Mutating a nanobody against a mannose-1-phosphate guanylyltransferase from Bacteroidota

Target sequence: MKPELKYIELKSGFGDTGPAWIGMAEFSKSGRTVYFNGKALKNSNAQGIAGNYYDIESGDEYWVSGIKKNGTDRHWAGGGKVMIDRNVVDLYLSLVDFNMLDKNRFDLVDILPTEKQKFAELENQKLN

Starting nanobody, numbered sequentially along the chain: QVQLVESGGGLVQPGGSLRLSCAASGSLSIMLETGWYRQAPGEQRESVASMYGGGLKTYADSVKGRFTISRDNAKNTVALQMNSLKPEDTAVYYCHAERYRFDGNYNYWGQGTQVTVSS

Computed backbone of the complex, before any changes:
Amino acid sequence: MKPELKYIELKSGFGDTGPAWIGMAEFSKSGRTVYFNGKALKNSNAQGIAGNYYDIESGDEYWVSGIKKNGTDRHWAGGGKVMIDRNVVDLYLSLVDFNMLDKNRFDLVDILPTEKQKFAELENQKLN
Amino acid sequence: QVQLVESGGGLVQPGGSLRLSCAASGSLSIMLETGWYRQAPGEQRESVASMYGGGLKTYADSVKGRFTISRDNAKNTVALQMNSLKPEDTAVYYCHAERYRFDGNYNYWGQGTQVTVSS
């Protein structure tokens, strides 16, 4: 499955005000796991309380979604800036209906590719 | 309407090196994917190397450790450094870019450049 630009928000411990990111996510071959920002997030299969994915190490729930054209990825009742990977800003702006980032809504960060190999044993521990 | 033009193909002996370059008429920084594909006679076109937004790079297993993709956003170019070339690398190599939009994706292809690895 190809890497995709995603909105990712930590939900455990927060309402709609938790840390949130926009960046390139990678996927397992099955598409069930999302690799992002040093984490492996597994699809909750609608079993989560606040999110649709969970961190396989910590159990924290995350919301993972595609990008909305109007930049309203965070719930309107929430708040806080969204951390966007500096290296995807041009791509992001090419998808949305505005042509510059509002500094009151976005912080520029650097998000390194996730080392997927370190999670292989955790994802395959049910071999027997 | 993005035009892609490849250069750097040719004939090389096994173990040799070539560097392919692709010039784009538009910005590559807005592309979801920029990369290289190849097609040998009678075979389907296959992905060789791709660079995604955020700097992610992927390689076909058959070229890992031998090929390196790079992109120069200021020059709007993407390059493929091919080392330790083998006869099985013989193919037409195509520059590719994909722009992802909410109504689907747009794919742009170059004309292709022949790479031949032979004694």

Every structure and effect on binding described here comes from computation, not experiment.

Problem. The first round pairs Ser29→Tyr in CDR1 with Arg101→Lys in CDR3. The binder's Ser29 hydrogen-bonds to the target's Asp90, while Arg101 only grazes the target's Leu95. Do these mutations reduce the binder's hold?

Solution. Yes, the predicted hold is reduced, so the starting design stays. Tyr29 rests against Asp90 without the hydrogen bond, and Lys101 still grazes Leu95. The missing bond is a plausible cause, though neither mutation is tested alone.

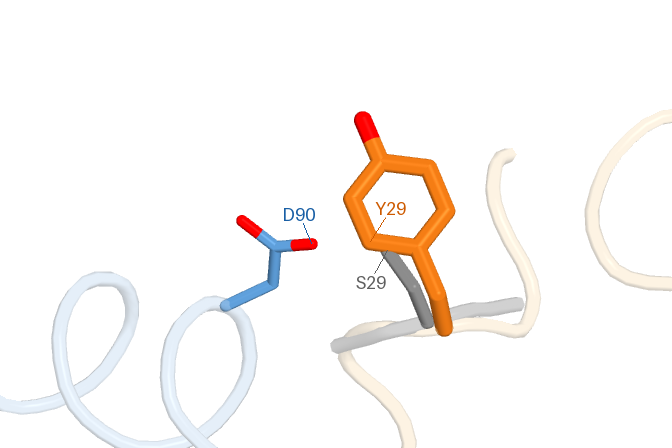
Ser29→Tyr beside the target's Asp90, with the old side chain gray, the new one orange and target residues blue. Throughout, dashed lines are the polar contacts of just the one model drawn; the text goes by what most predictions agree on, which may be fewer bonds.

Problem. The binder's Tyr52, in CDR2, lies against the target's Lys2 and Pro3. How does binding shift, if at all, with Tyr52→Leu?

Solution. Predicted binding shifts sharply downward, and the mutation is dropped. No reliable bound arrangement emerges. Leucine probably cannot replace the flat face that a ring offers to proline and the lysine's carbon chain.

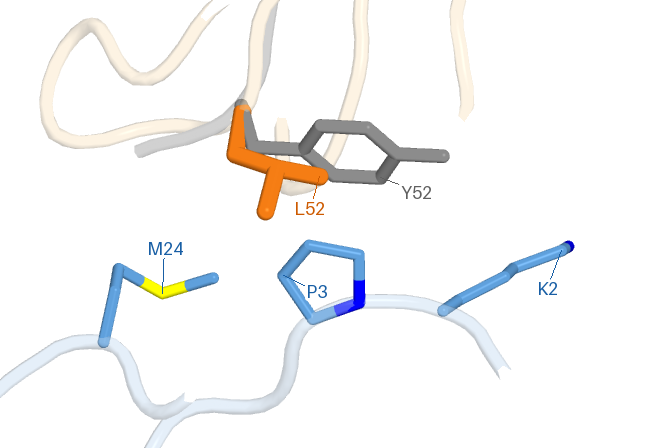
Tyr52→Leu, laid onto the earlier design's pose, with the target's Lys2, Pro3 and Met24.

Problem. The binder's Tyr100, in CDR3, just brushes the target's Leu95. What is the expected effect of Tyr100→Leu?

Solution. It is expected to enhance binding greatly, giving a new best design so far. Leu100 nestles against the target's Leu5, Leu91 and Leu95, and the binder's Leu56 gains contact with the target's Met24. A compact, nonpolar side chain seems to fit this leucine cluster better than tyrosine.

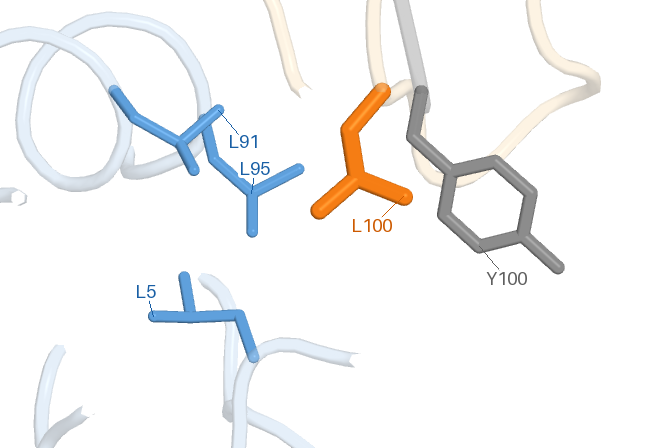
Tyr100→Leu with the target's Leu5, Leu91 and Leu95.

Problem. In CDR3, the binder's Phe102 spans the target's Ile67, Lys68, Lys69 and Leu95, while Tyr106 makes no lasting contact. Is Phe102→Leu with Tyr106→Glu harmful or helpful?

Solution. Harmful, the prediction suggests, and neither is kept. Leu102 reaches only Lys69 and Leu95, Glu106 finds no steady partner, and the binder's Leu56 loses the target's Met24. The reduced coverage at 102 may be responsible, but the paired change leaves this open.

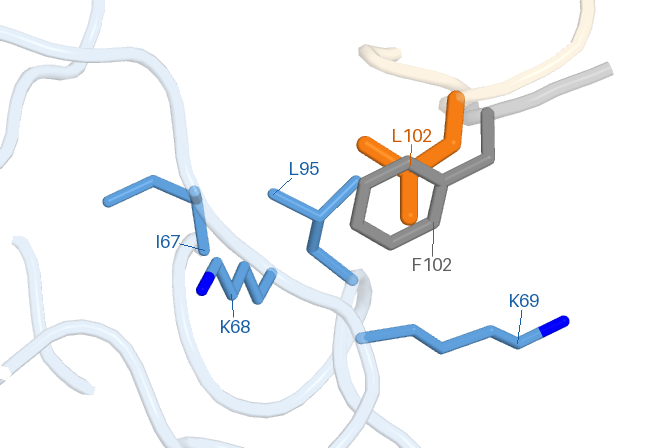
Phe102→Leu with the target's Ile67, Lys68, Lys69 and Leu95.

Problem. The binder's Leu32, in CDR1, touches the target's Met24. Is Leu32→Ala likely to make the binder stickier?

Solution. No, it is predicted to be far less sticky, so leucine stays. Ala32 loses Met24 and only skims the target's Leu91. Its methyl group is presumably too short to fill this hydrophobic space.

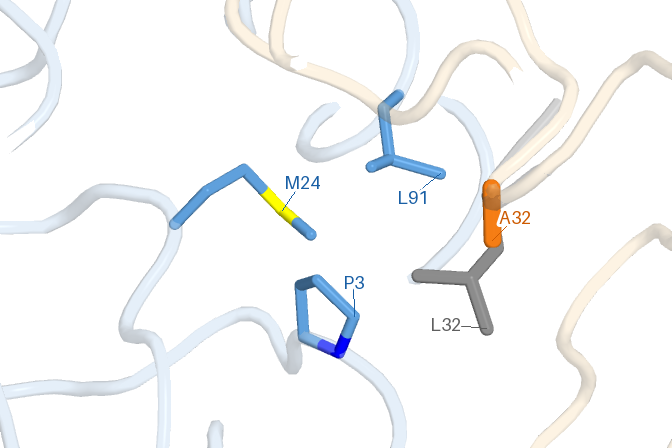
Leu32→Ala with the target's Pro3, Met24 and Leu91.

Problem. In the best design so far, the binder's Tyr52 meets the target's Lys2, Pro3 and Met24. Does Tyr52→Thr loosen the hold?

Solution. Yes, the predicted hold is much weaker, and threonine is set aside. The complex cannot be modelled with confidence. Threonine keeps a hydroxyl, which suggests that this group is no substitute for the ring.

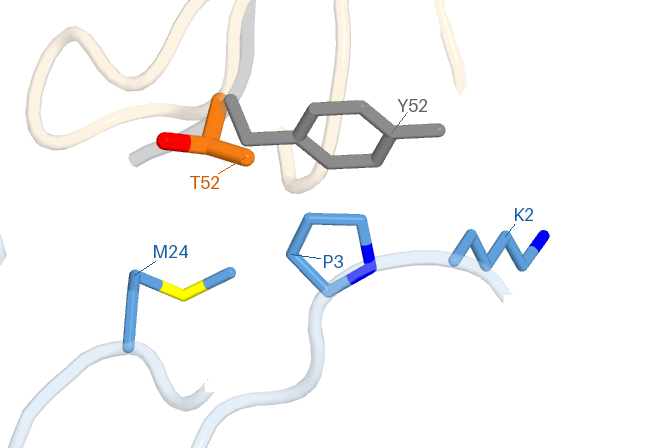
Tyr52→Thr, laid onto the earlier design's pose, with the target's Lys2, Pro3 and Met24.

Problem. With the binder's Tyr52 still against the target's Lys2, Pro3 and Met24, which way does Tyr52→Trp shift binding?

Solution. Predicted binding shifts upward, and Trp52 joins Leu100 in the best design so far. It contacts Lys2 and Pro3 but adds no partner, so the contacts alone do not explain the gain. Its broader ring may cover those two more fully.

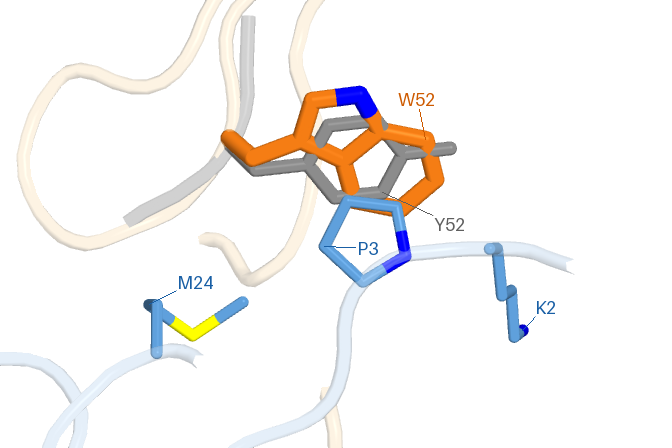
Tyr52→Trp with the target's Lys2, Pro3 and Met24.

Problem. The binder's Trp52 covers the target's Lys2 and Pro3, and Phe102 covers Ile67, Lys68, Lys69 and Leu95. What is expected of Trp52→Met with Phe102→Gln?

Solution. They are expected to diminish binding greatly and are discarded. No dependable complex is predicted. Flexible chains replace two aromatic rings at once, and either loss could contribute.

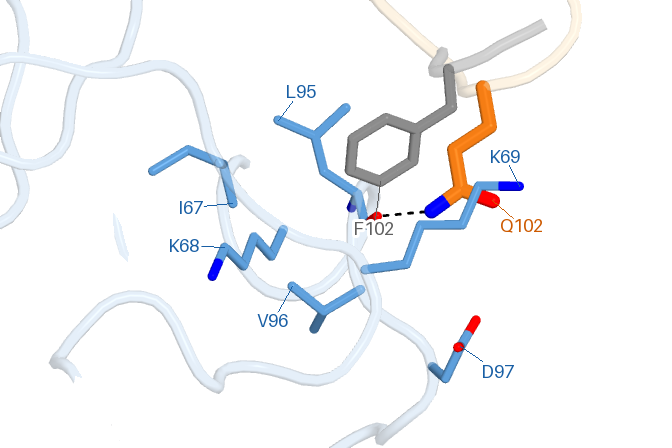
Phe102→Gln with the target's Ile67, Lys68, Lys69, Leu95, Val96 and Asp97.

Problem. The binder's Arg101 makes glancing contact with the target's Leu95. Is Arg101→Asn harmful or helpful?

Solution. Neither, apparently: predicted binding is about the same, and arginine stays. Asn101 touches Leu95 just as lightly, so length and positive charge seem to matter little here.

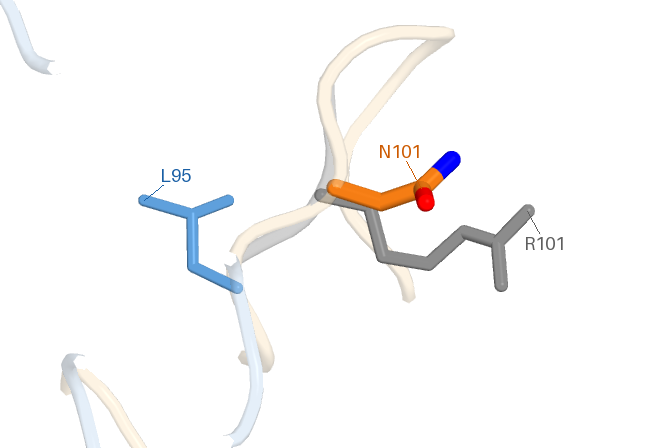
Arg101→Asn with the target's Leu95.

Problem. In CDR1, the binder's Ile30 leans on the target's Asp90 and Ser94, and Met31 grazes Leu91. Is Ile30→Lys with Met31→Ile likely to make it stickier?

Solution. No, it is predicted to be much less sticky, and both are dropped. Its placement on the target becomes uncertain. Although lysine could in principle pair with Asp90, losing isoleucine's snug fit may cost more, or branching at 31 may disturb the loop.

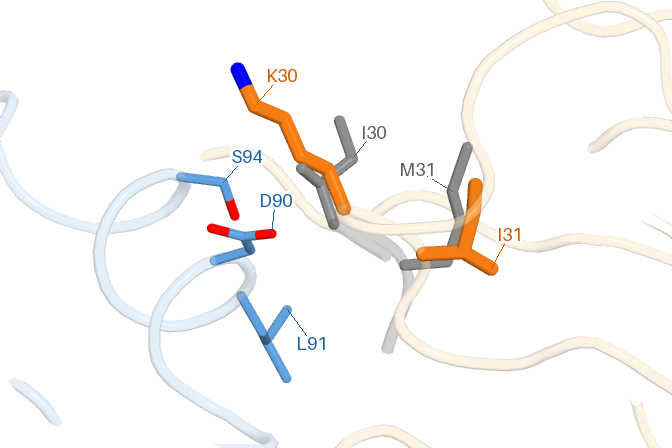
Ile30→Lys and Met31→Ile with the target's Asp90, Leu91 and Ser94.

Problem. This round makes Phe102→Leu alone, where the binder's ring meets the target's Ile67, Lys68, Lys69 and Leu95. Is the hold reduced?

Solution. Yes, the predicted hold is greatly reduced, so phenylalanine remains. Leu102 keeps only Lys69, and the binder's Leu100 loses the target's Leu5. The ring probably both bridges this patch and steadies CDR3.

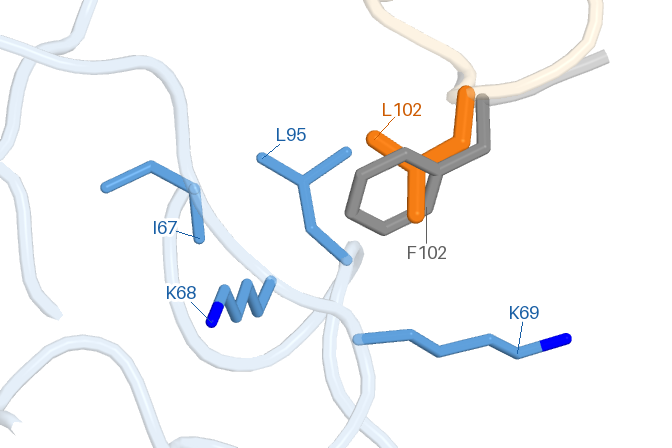
Phe102→Leu with the target's Ile67, Lys68, Lys69 and Leu95.

Problem. Phe102→Val replaces the same binder ring, next to the target's Ile67, Lys68, Lys69 and Leu95. How does binding shift?

Solution. Predicted binding falls steeply, and valine is not kept. Again only Lys69 remains in contact, and the binder's Leu100 parts from the target's Leu5. Being hydrophobic is apparently not enough without the reach.

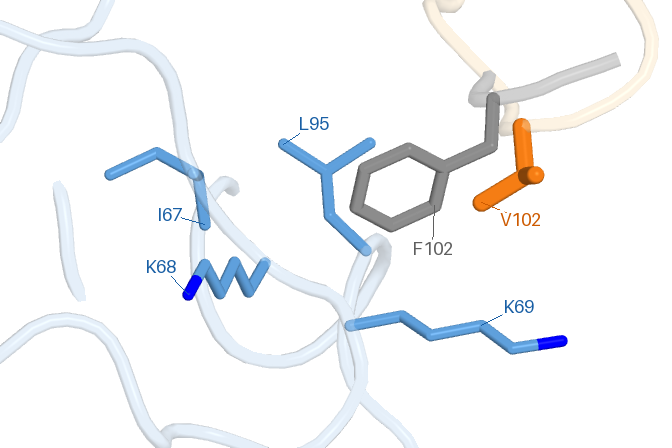
Phe102→Val with the target's Ile67, Lys68, Lys69 and Leu95.

Problem. The binder's Trp52 meets the target's Lys2 and Pro3, while Leu100 currently meets Leu5 and Leu95. What is the expected effect of Trp52→Phe with Leu100→Met?

Solution. They are expected to diminish binding, and neither is adopted. Met100 keeps both leucines, but Phe52 retains only Pro3, and the binder's Phe102 loses the target's Lys68. The smaller ring may be the cause, though methionine could share the blame.

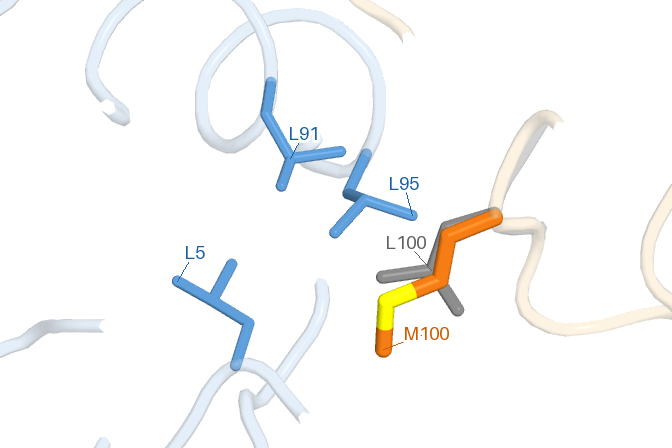
Leu100→Met with the target's Leu5, Leu91 and Leu95.

Problem. Trp52→Tyr and Leu100→Arg change the same binder positions, facing the target's Lys2 and Pro3, and Leu5 and Leu95, respectively. Is this pair harmful or helpful?

Solution. Very harmful, by prediction, so both are discarded. Tyr52 touches Lys2, Pro3 and Met24. Arg100 keeps Leu95 and forms a salt bridge with the target's Glu4, but leaves Leu5 and approaches the like-charged Lys2. The binder's Phe102 also loses the target's Lys68. Undoing the tryptophan gain probably costs something, and charge beside the leucine cluster may cost more.

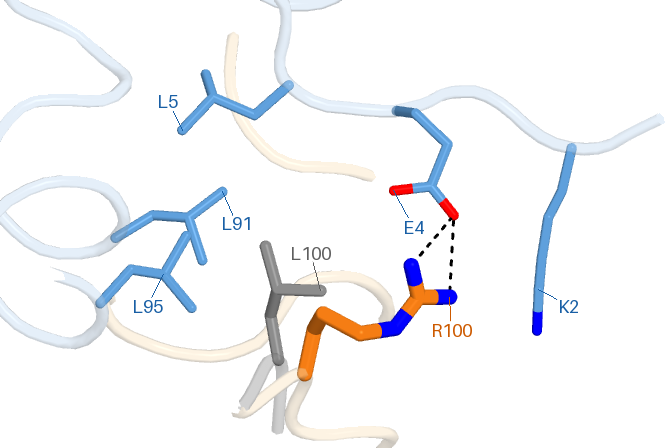
Leu100→Arg with the target's Lys2, Glu4, Leu5, Leu91 and Leu95.

Problem. The binder's Gly53, in CDR2, lightly touches the target's Met24, Val88 and Leu91, and Arg101 brushes Leu95. Is Gly53→Asp with Arg101→Lys likely to make it stickier?

Solution. No, it is predicted to be far less sticky, and neither is kept. No trustworthy binding pose appears. Since position 101 tolerates asparagine, suspicion falls on aspartate, which would push a charge into tight, nonpolar surroundings.

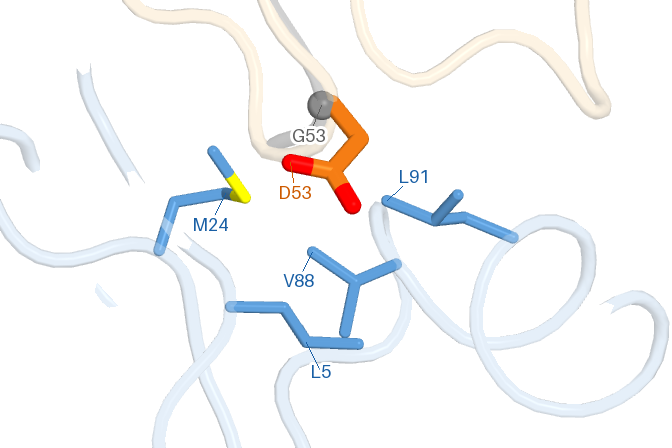
Gly53→Asp, laid onto the earlier design's pose, with the target's Leu5, Met24, Val88 and Leu91.

Problem. In CDR2, the binder's Gly55 has no stable contact, while Leu56 lies against the target's Pro3, Met24, Glu26 and Pro113. Does Gly55→Asn with Leu56→Ile reduce the hold?

Solution. No, the predicted hold becomes firmer, and both enter the best design so far. Asn55 meets the target's Asn87 and Pro113 and hydrogen-bonds to the backbone of Ile111. Ile56 keeps all of leucine's partners except Pro3. The added polar contact may explain the gain, but neither mutation is tested separately.

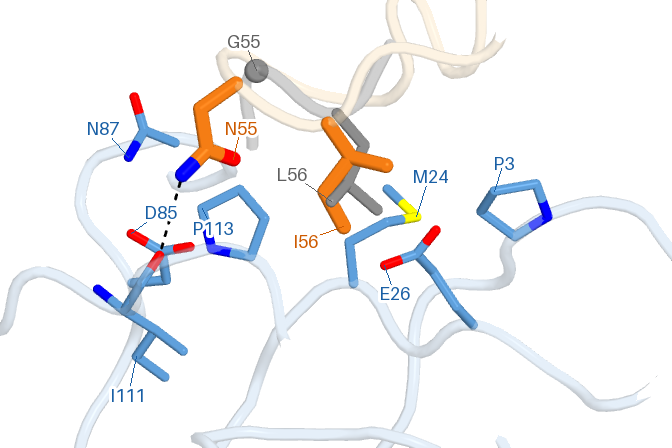
Gly55→Asn and Leu56→Ile with the target's Pro3, Met24, Glu26, Asp85, Asn87, Ile111 and Pro113.

Problem. The binder's Phe102 still spans the target's Ile67, Lys68, Lys69 and Leu95. Does binding shift with Phe102→Asn?

Solution. Predicted binding shifts downward, so the ring stays. Asn102 touches only Lys69, and the binder's Leu100 loses the target's Leu91. Like leucine and valine, asparagine seems too small to bridge the patch.

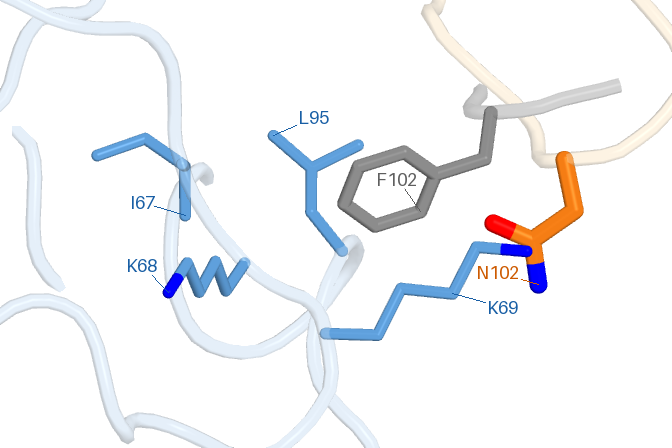
Phe102→Asn with the target's Ile67, Lys68, Lys69 and Leu95.

Problem. The binder's Asn55 touches the target's Asn87 and Pro113 and hydrogen-bonds to the Ile111 backbone. What is the expected effect of Asn55→Gln?

Solution. It is expected to diminish binding greatly, so asparagine stays. Gln55 keeps those contacts and adds a hydrogen bond to Asn87. However, the binder's Gly54 loses its backbone-to-backbone hydrogen bond with Asn87, and Leu100 loses the target's Leu91. The extra methylene may nudge the loop out of place.

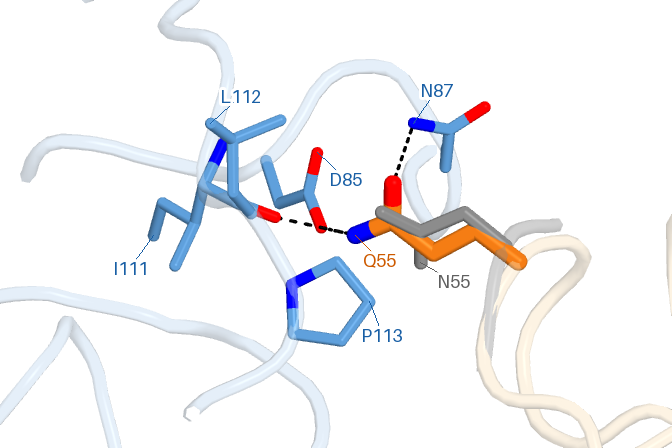
Asn55→Gln with the target's Asp85, Asn87, Ile111, Leu112 and Pro113.

The best design overall carries Tyr52→Trp, Gly55→Asn, Leu56→Ile and Tyr100→Leu. Its interface is modelled with confidence, and it is predicted to bind far better than the start.

Final sequence: QVQLVESGGGLVQPGGSLRLSCAASGSLSIMLETGWYRQAPGEQRESVASMWGGNIKTYADSVKGRFTISRDNAKNTVALQMNSLKPEDTAVYYCHAERLRFDGNYNYWGQGTQVTVSS

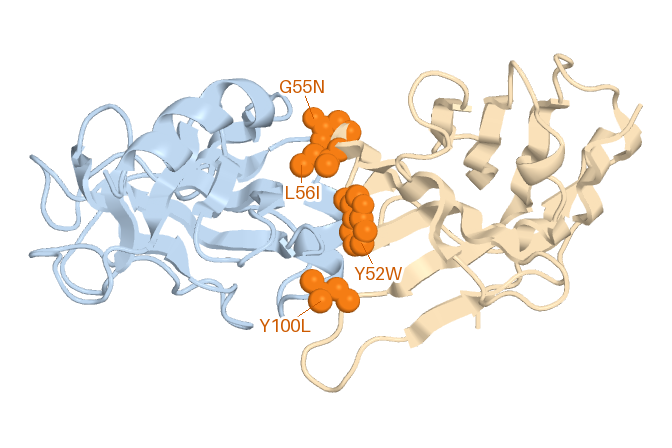
The final complex, with the target pale blue, the binder pale orange and side chains that differ from the start as orange spheres.

For this target, the predictions favor well-fitted hydrophobic side chains. The binder needs a large aromatic at 52, preferably tryptophan, against the target's Lys2 and Pro3, and phenylalanine at 102 across Ile67, Lys68, Lys69 and Leu95. Leucine suits 100, in the target's leucine cluster, and 32, against Met24. Isoleucine serves at 30, beside Asp90 and Ser94, and at 56, beside Met24, Glu26 and Pro113.

Polar contacts complete the modelled interface: the binder's Ser29 with the target's Asp90, Gly54 with Asn87, Asn55 with the Ile111 backbone, and Glu98, never varied, with Lys2. Position 101 appears forgiving. The predictions argue against giving up the rings at 52 and 102, shortening 32 or lengthening 55. Less certainly, since those mutations come in pairs, they also argue against charges at 30, 53 and 100.